Designing a minibinder for a bacterial glutathione transferase

The target is a bacterial glutathione transferase, or possibly one domain of it. The site in question is a mostly helical surface that includes a few loop residues.

Target sequence: FYRVQREYLEELYPDTAIYPKDIQARARARQIQAWLRSDLVALRTERPTDVIFIQPKSTPLSEEGKKAAEKLFFVAEKLLASDAEFLFGSWSIVDAELALMLQRLIQNGDAVSERLKNYALQQWQRPSVQKWLALRHK

Starting binder, 85 residues: SPKLTLSALQAAIYMAKQSYENVKGMKDKDNKMRILKMQKRNLEDYIEQLENMEVDEDDEDTAEELLEIAKDLLAKVEEAMRENS

Predicted starting complex, target first:
């Protein structure tokens, strides 16, 4: 349980390798990152990372959990408009963090749109993301 | 790829199993193939690590079980790749 204390991918890689190079895109990336780390409390509580590393939760989402999930979907769909593969044109750490938030629902079998499921699964299979996840569990 | 402990491999293989269940129903064939290829690469790495791991007597049953699960999952991924081609 305490073996997942290394939660941030940036602890493994320098910032210049994992954030957008454009200054405005980088500021927006950090803004999204801060949002994912601070909001959606009911979702993060009801679908903890145990769903990803150990087993699904059988308890349905509460009203608050459903509202948090709907907020996540609304924001993610706006950020990934149309057929965007990445939030900022190429892969960045925020794609991994958004995918992690979605994976709390996907890995539990909760309803997620095909678009967001495909996005999250694509980010999930990257070797850098898998290394990060495996080391977090350790 | 980093060397993983037995506990980390257990988590990685669990994550791979769940990820495969979500990928096998994917409709976008090009994206599905891309993901399946990455899953195959990851599983081959886990299997190699398990096969080369020195395990304590207490962990032998766990390591053997994980290796069997990983190999079964790799076979499913390869089957899915064939069906998707």
């Amino acid at each position: 349980f305490y073996r997942v204390q290394r939660e941030y991918l940036e602890e493994l890689y320098p910032d210049t390798a994992i954030y957008p190079k454009d200054i405005q895109a980088r500021a927006r990336a950090r803004q999204i990152q801060a949002w994912l780390r601070s909001d959606l409390v009911a979702l993060r509580t009801e679908r903890p990372t145990d769903v990803i590393f150990i087993q699904p939760k059988s308890t349905p989402l509460s009203e608050e959990g459903k509202k948090a999930a709907e907020k996540l979907f609304f924001v993610a769909e706006k950020l990934l408009a149309s057929d965007a593969e990445f939030l900022f044109g190429s892969w960045s750490i925020v794609d991994a963090e958004l995918a992690l938030m979605l994976q709390r629902l996907i890995q539990n079998g909760d309803a997620v749109s095909e678009r967001l499921k495909n996005y999250a699964l694509q980010q999930w299979q990257r070797p850098s993301v898998q290394k990060w996840l495996a080391l977090r569990h350790k | 790829s980093p060397k993983l402990t037995l506990s980390a491999l257990q988590a990685a293989i669990y994550m791979a199993k769940q990820s495969y269940e979500n990928v096998k129903g994917m409709k976008d064939k090009d994206n599905k193939m891309r993901i399946l290829k990455m899953q195959k690469r990851n599983l081959e790495d886990y299997i190699e690590q398990l096969e080369n791991m020195e395990v304590d007597e207490d962990d032998e049953d766990t390591a053997e079980e994980l290796l069997e699960i990983a190999k079964d999952l790799l076979a499913k991924v390869e089957e899915a790749m064939r069906e998707n081609s």

Every structure and binding effect described here, however believable, is computed rather than measured. Each candidate makes one substitution in the template, the best design so far. The first template is the starting binder, which the modelling cannot place reliably on the target.

Candidate 1. Q: True or false: Met38→Phe is predicted to cost the binder some binding. A: True. This puts a rigid aromatic ring in place of a flexible side chain in the binder's second helix. Neither version docks convincingly, so contacts cannot explain the loss.

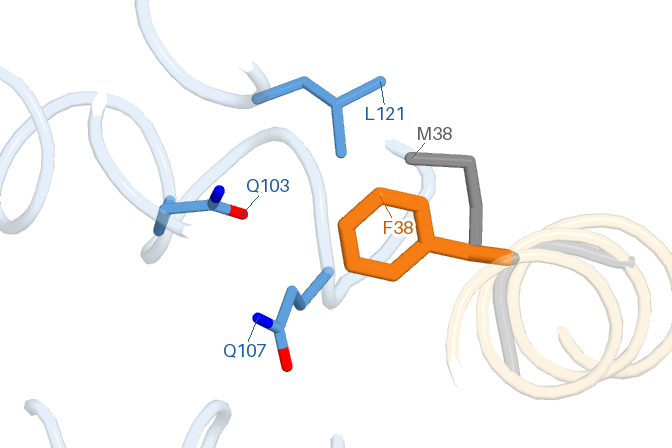
Met38→Phe, with the old binder overlaid on the new pose: old side chain gray, new one orange, and target residues Gln103, Gln107 and Leu121 blue. In every panel, a dashed line is a polar contact in that particular model; the text counts only contacts that most of the models share.

Candidate 2. Q: How does Ser7→Thr affect the modelled bound state? A: It is destabilised. Threonine keeps the hydroxyl but adds a branch, which helices generally accommodate less well. That could matter here in the binder's first helix, though there is no dependable pose to check.

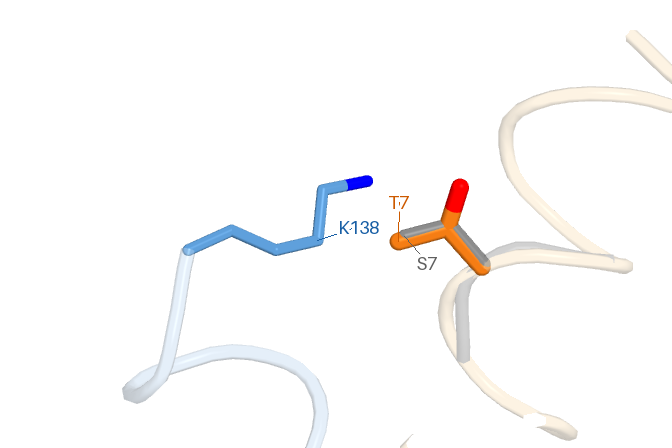
Ser7→Thr near target Lys138, with the old binder overlaid on the new pose.

Candidate 3. Q: For predicted binding, is Tyr14→Ile an upgrade or a downgrade? A: A downgrade. The first helix gives up an aromatic ring and a hydroxyl for a smaller, branched hydrocarbon. The binder's placement stays uncertain, so no particular contact can be blamed.

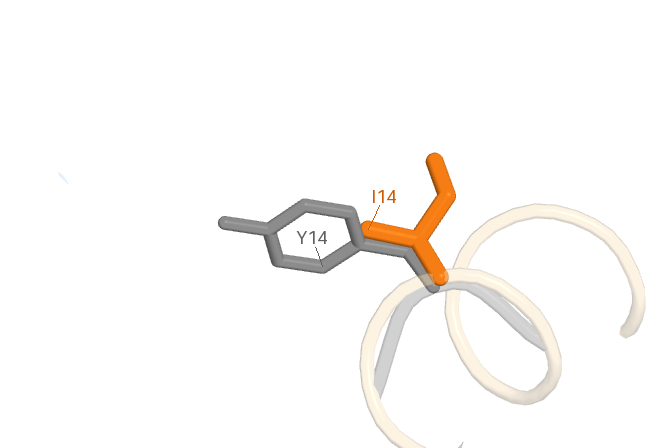
Tyr14→Ile, with the old binder overlaid on the new pose and no target residue near enough to draw.

Candidate 4. Q: Is Asn22→Glu predicted to bind better than the template, worse, or the same? A: Worse. A neutral amide in the first helix becomes a longer, negatively charged group. With no settled pose, we cannot tell whether length or charge is responsible.

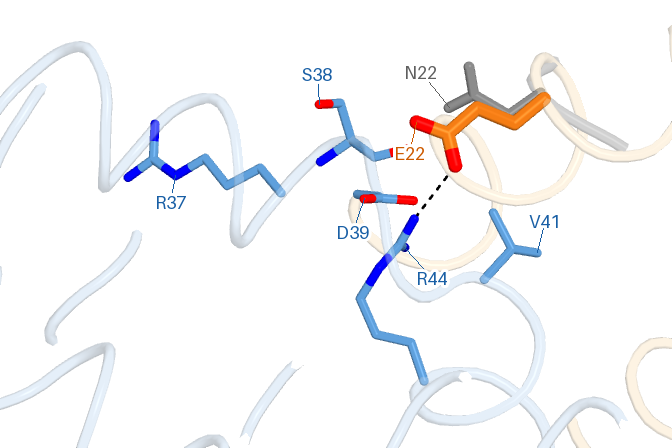
Asn22→Glu near target Arg37, Asp39 and Arg44, with the old binder overlaid on the new pose.

Candidate 5. Q: Which tag fits the prediction for Met15→Leu: better, worse or tie? A: Worse. Both side chains are hydrophobic and suit the first helix, but leucine is shorter and branched. Again, neither version is placed well enough to supply a reason.

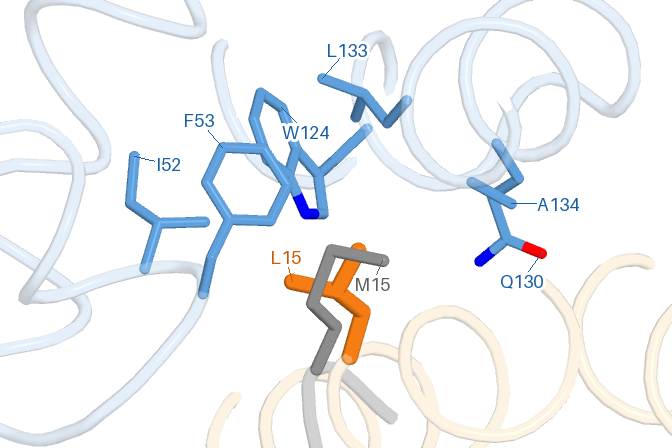
Met15→Leu with target Ile52, Phe53, Trp124 and Leu133.

Candidate 6. Q: Would Ala11→Ile be expected to raise or lower binding? A: Lower it, most likely. A single methyl in the first helix grows into a bulky branched group. Crowding is conceivable, but the docking is too uncertain to show it.

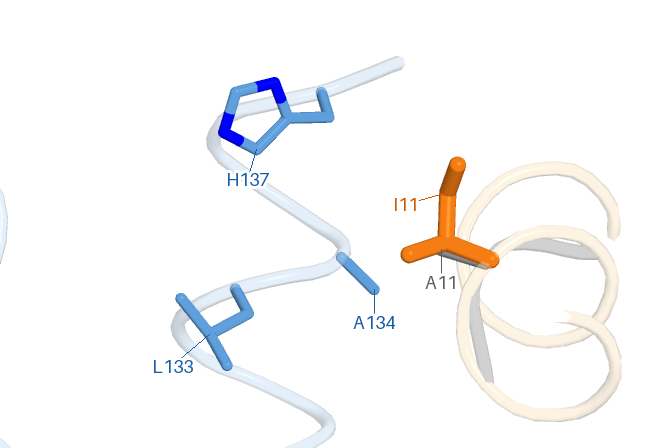
Ala11→Ile near target Leu133, Ala134 and His137, with the old binder overlaid on the new pose.

Candidate 7. Q: True or false: Met26→Phe is predicted to weaken binding. A: False; predicted binding improves greatly, and the binder now takes up a well-defined position. Phe26, in the loop between the first two helices, rests against target Glu114, Lys117 and Asn118. Polar residues like these still have carbon stretches that a ring can lie on, and a rigid ring probably anchors the loop better than methionine does. This becomes the template.

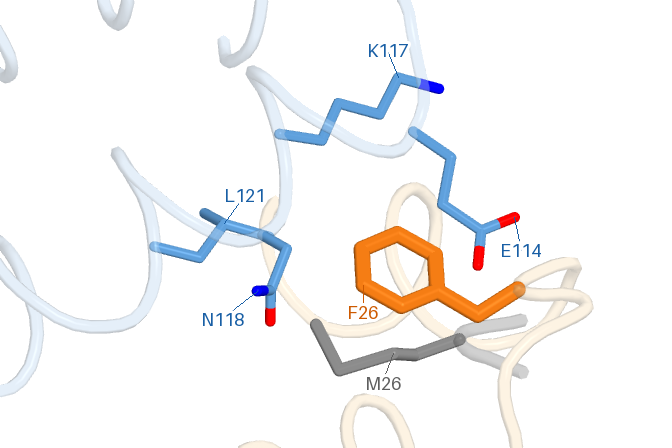
Met26→Phe with target Glu114, Lys117, Asn118 and Leu121.

Candidate 8. Q: What does Ile35→Val do to the modelled bound state? A: It destabilises it severely. Ile35, in the second helix, fits against target Asn118, Leu121 and Gln122. Valine is just one carbon smaller, yet the binder no longer docks reliably, suggesting that this patch needs isoleucine's full reach.

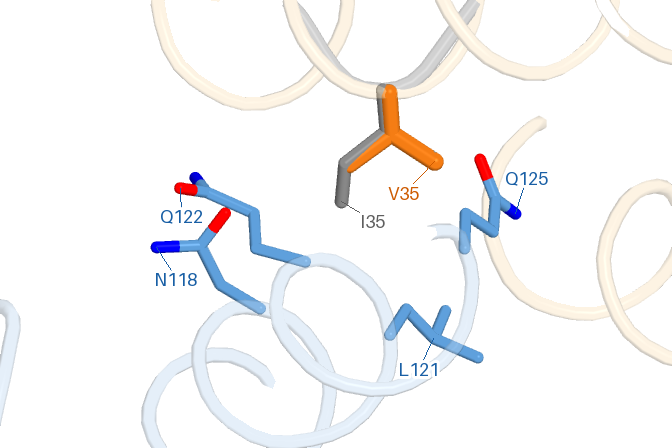
Ile35→Val overlaid on the template's pose, with target Asn118, Leu121, Gln122 and Gln125.

Candidate 9. Q: Is Asn22→Ser a predicted upgrade or downgrade? A: Neither; it is a sideways move, and Asn22 stays. Asparagine lies against target Ile106 and Lys117, hydrogen bonding to the backbone of the first and also to the second. Serine only grazes these two and Leu121. Those hydrogen bonds apparently add little net benefit, perhaps because water can satisfy the same groups.

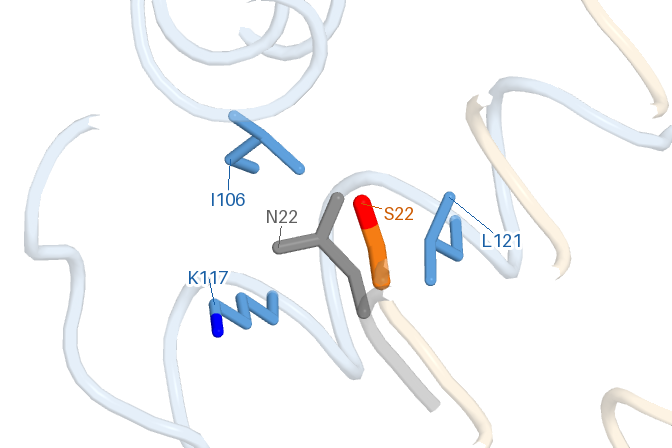
Asn22→Ser with target Ile106, Lys117 and Leu121.

Candidate 10. Q: Does Asp28→Asn come out better, worse or the same in predicted binding? A: Better. Both versions of this loop residue make a backbone hydrogen bond to target Glu114, so the contacts do not explain the gain. A reasonable inference is that the neutral amide relieves repulsion from that glutamate while keeping much the same shape. The template now carries Phe26 and Asn28.

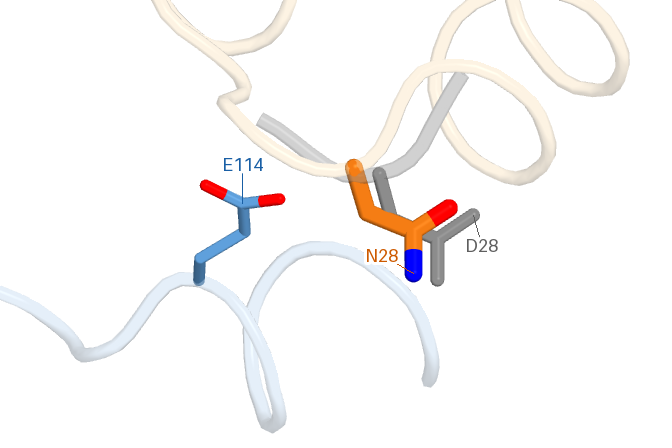
Asp28→Asn with target Glu114.

Candidate 11. Q: Better, worse or tie: how would you tag the prediction for Lys3→Val? A: Tie. Lys3, in the binder's opening loop, has no lasting contact with the target, and valine merely brushes target Ala134. Binder Met38 also picks up target Gln122, to no evident benefit. The template keeps lysine.

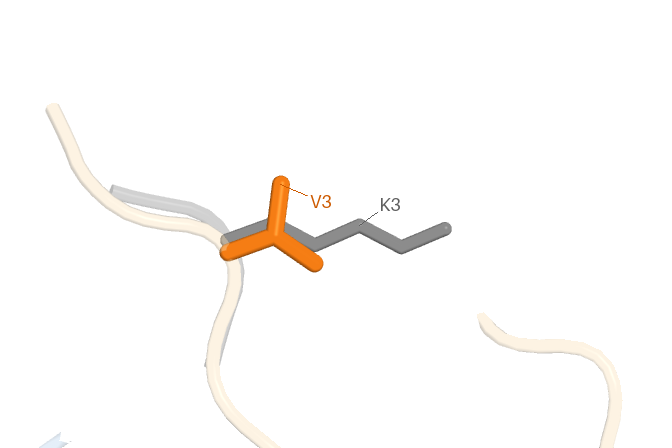
Lys3→Val, with no target residue near enough to draw.

Candidate 12. Q: Relative to the template, should we expect Asp30→Gly to raise or lower binding? A: Neither; it probably stays about level. Neither residue engages the target steadily from this spot in the second helix. Elsewhere, binder Met38 meets target Gln122, while binder Tyr14 leaves target Pro56. Removing an acid evidently does not help everywhere, and Asp30 stays.

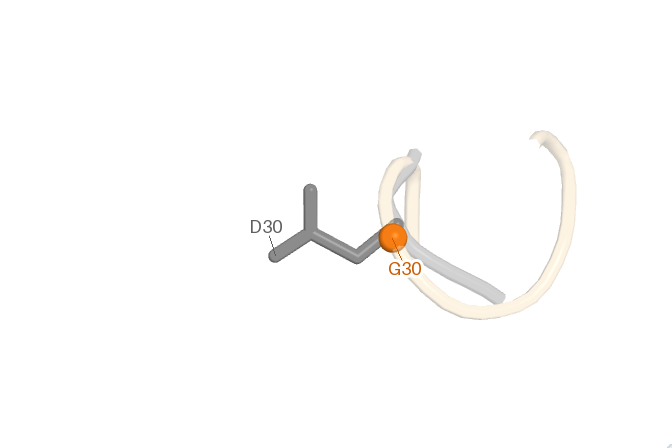
Asp30→Gly, with no target residue close enough to show.

Candidate 13. Q: True or false: Arg34→Lys is expected to cost some binding. A: False; predicted binding is about unchanged. Arg34, in the second helix, hardly reaches target Gln122. Lysine packs and hydrogen bonds there and forms a salt bridge with target Glu85, while binder Met38 also gains Gln122. However, binder Tyr14 loses its hydrogen bond to the target's Val51 backbone and its contact with Pro56. Gains and losses may cancel, and Arg34 stays.

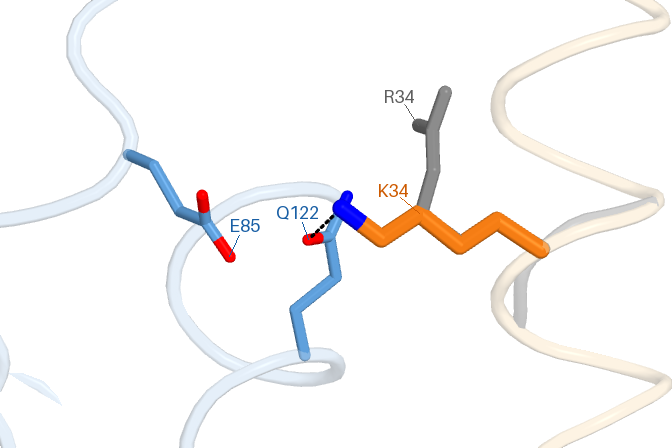
Arg34→Lys with target Glu85 and Gln122.

Candidate 14. Q: How does Met15→Leu, made in the present template, affect the modelled bound state? A: It is strongly destabilised. Met15 nestles among target Ile52, Phe53, Trp124 and Leu133, and makes a backbone hydrogen bond to Gln107. Leucine keeps only Leu133. Binder Ser7 and Tyr14 lose their hydrogen bonds to the target's backbone and Tyr14 parts from Ile52, although binder Phe26 gains target Leu121. This hydrophobic pocket seems to need a long, flexible chain, which also fits leucine's earlier result.

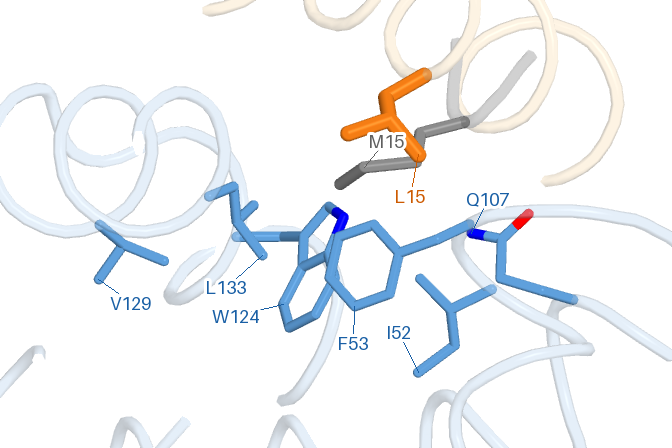
Met15→Leu with target Ile52, Phe53, Gln107, Trp124 and Leu133.

Candidate 15. Q: In predicted binding, is Asn31→Lys an upgrade or a downgrade? A: A steep downgrade. Lysine keeps this second-helix position's contact with target Asn118 and adds a salt bridge to target Asp83. But binder Met15 and Gln18 both lose hydrogen bonds to target Gln107, and binder Tyr14 leaves target Pro56. The new pairing may draw the binder away from a better fit.

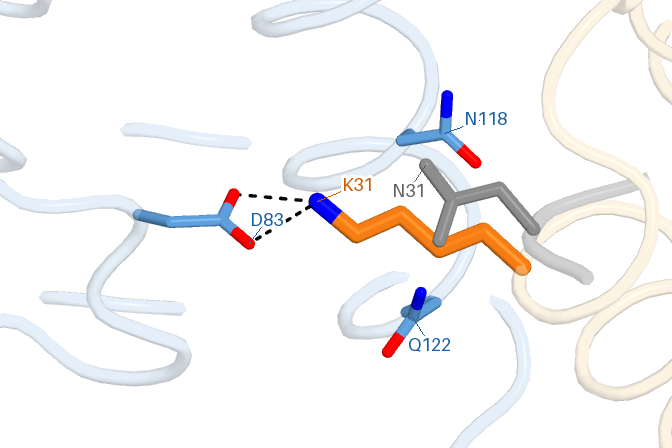
Asn31→Lys with target Asp83, Asn118 and Gln122.

Candidate 16. Q: Can you tell me whether Leu4→Glu is predicted to bind better, worse or the same? A: Much worse. Leu4, in the opening loop, sits on target Ala134, whereas glutamate lies against Lys138. Binder Ser7 and Gln18 lose their hydrogen bonds to the backbones of target His137 and Gln107, and binder Tyr14 loses target Pro56. A small hydrophobic contact probably pins this end down in a way a charged group cannot.

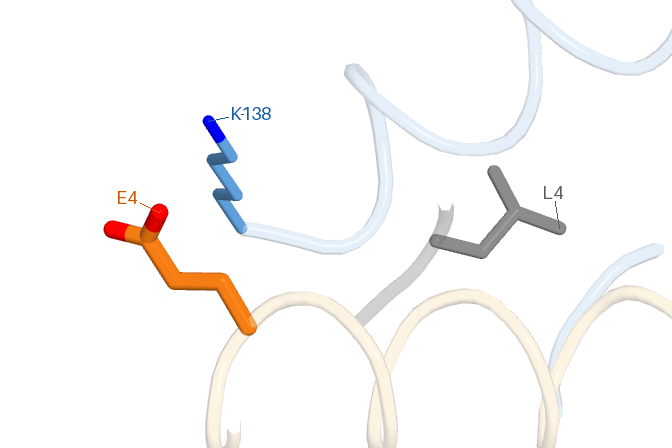
Leu4→Glu near target Lys138, with the old binder overlaid on the new pose.

Candidate 17. Q: What is your tag for predicted binding with Lys27→Phe: better, worse or tie? A: Worse, by a wide margin. Lys27 makes a backbone hydrogen bond to target Glu114, and with phenylalanine the binder has no dependable placement. A backbone contact alone does not explain this. Lysine's charge may complement the glutamate, or a second ring may reshape the loop.

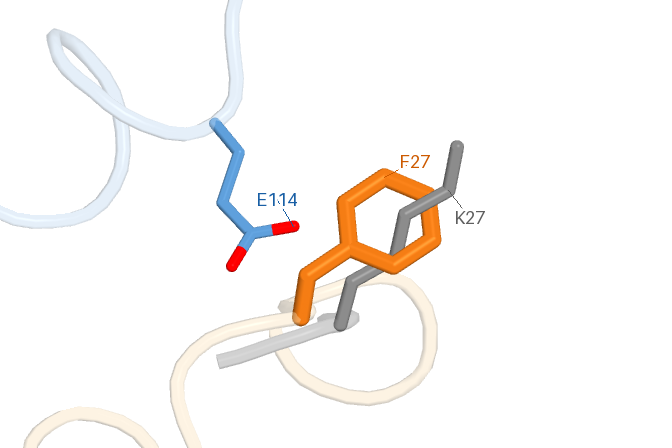
Lys27→Phe overlaid on the template's pose, with target Glu114.

Candidate 18. Q: Would you expect Ser19→Asp to raise or lower binding? A: Lower it sharply, according to the prediction. Ser19, in the first helix, hydrogen bonds to target Gln107, and with aspartate the pose becomes uncertain. A larger, charged group is probably costly to bury where a small hydroxyl fits.

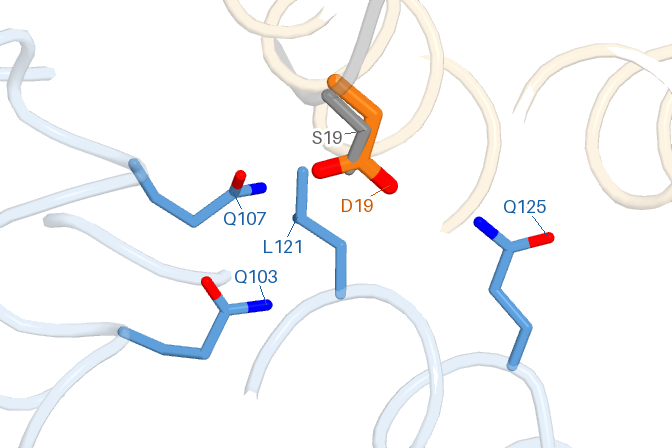
Ser19→Asp overlaid on the template's pose, with target Gln103, Gln107, Leu121 and Gln125.

Candidate 19. Q: True or false: Ala11→Val is predicted to cost the binder some binding. A: True, and the loss is large. Both residues touch target His137, but with valine, binder Leu4 leaves target Ala134, and binder Ser7 and Tyr14 lose their hydrogen bonds to the target's backbone. New contacts from binder Phe26 to target Leu121 and binder Met38 to target Gln122 do not compensate. The branch may wedge the first helix outward, which would fit isoleucine's result too.

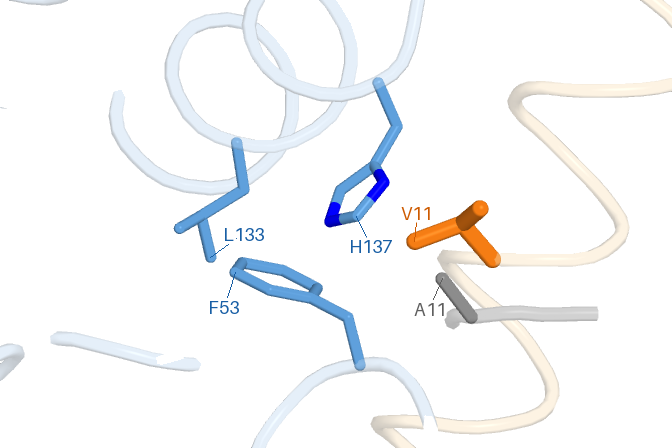
Ala11→Val with target Phe53, Leu133 and His137.

The best design overall is candidate 10, carrying Met26→Phe and Asp28→Asn. It is predicted to bind far better than the starting binder, with a confidently modelled interface.

Final sequence: SPKLTLSALQAAIYMAKQSYENVKGFKNKDNKMRILKMQKRNLEDYIEQLENMEVDEDDEDTAEELLEIAKDLLAKVEEAMRENS

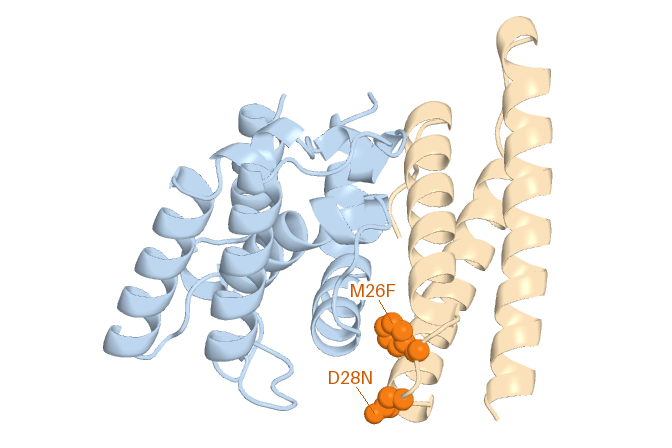
The whole final complex, with the target pale blue, the binder pale orange and the side chains that differ from the start as orange spheres.

So what does this target want from a binder? Around target Glu114, Lys117 and Asn118, the predictions favor an aromatic ring at binder position 26, lysine over phenylalanine at 27, and a neutral amide over an acid at 28. They also favor closely fitted hydrophobic side chains: Met15 in the pocket of target Ile52, Phe53, Trp124 and Leu133, Ile35 against target Leu121, and Leu4 on target Ala134. Small residues suit the positions facing target His137 and Gln107, namely binder Ala11 and Ser19. Binder Ser7, Tyr14 and Gln18 add hydrogen bonds to the target's backbone in the model, while binder positions 3, 22, 30 and 34 each tolerate at least one substitution.

The predictions argue against shortening binder residues 15 or 35, enlarging 11, and placing an acid at 4 or 19 or a lysine at 31. A new salt bridge is no guarantee of a gain when contacts elsewhere on the interface slip.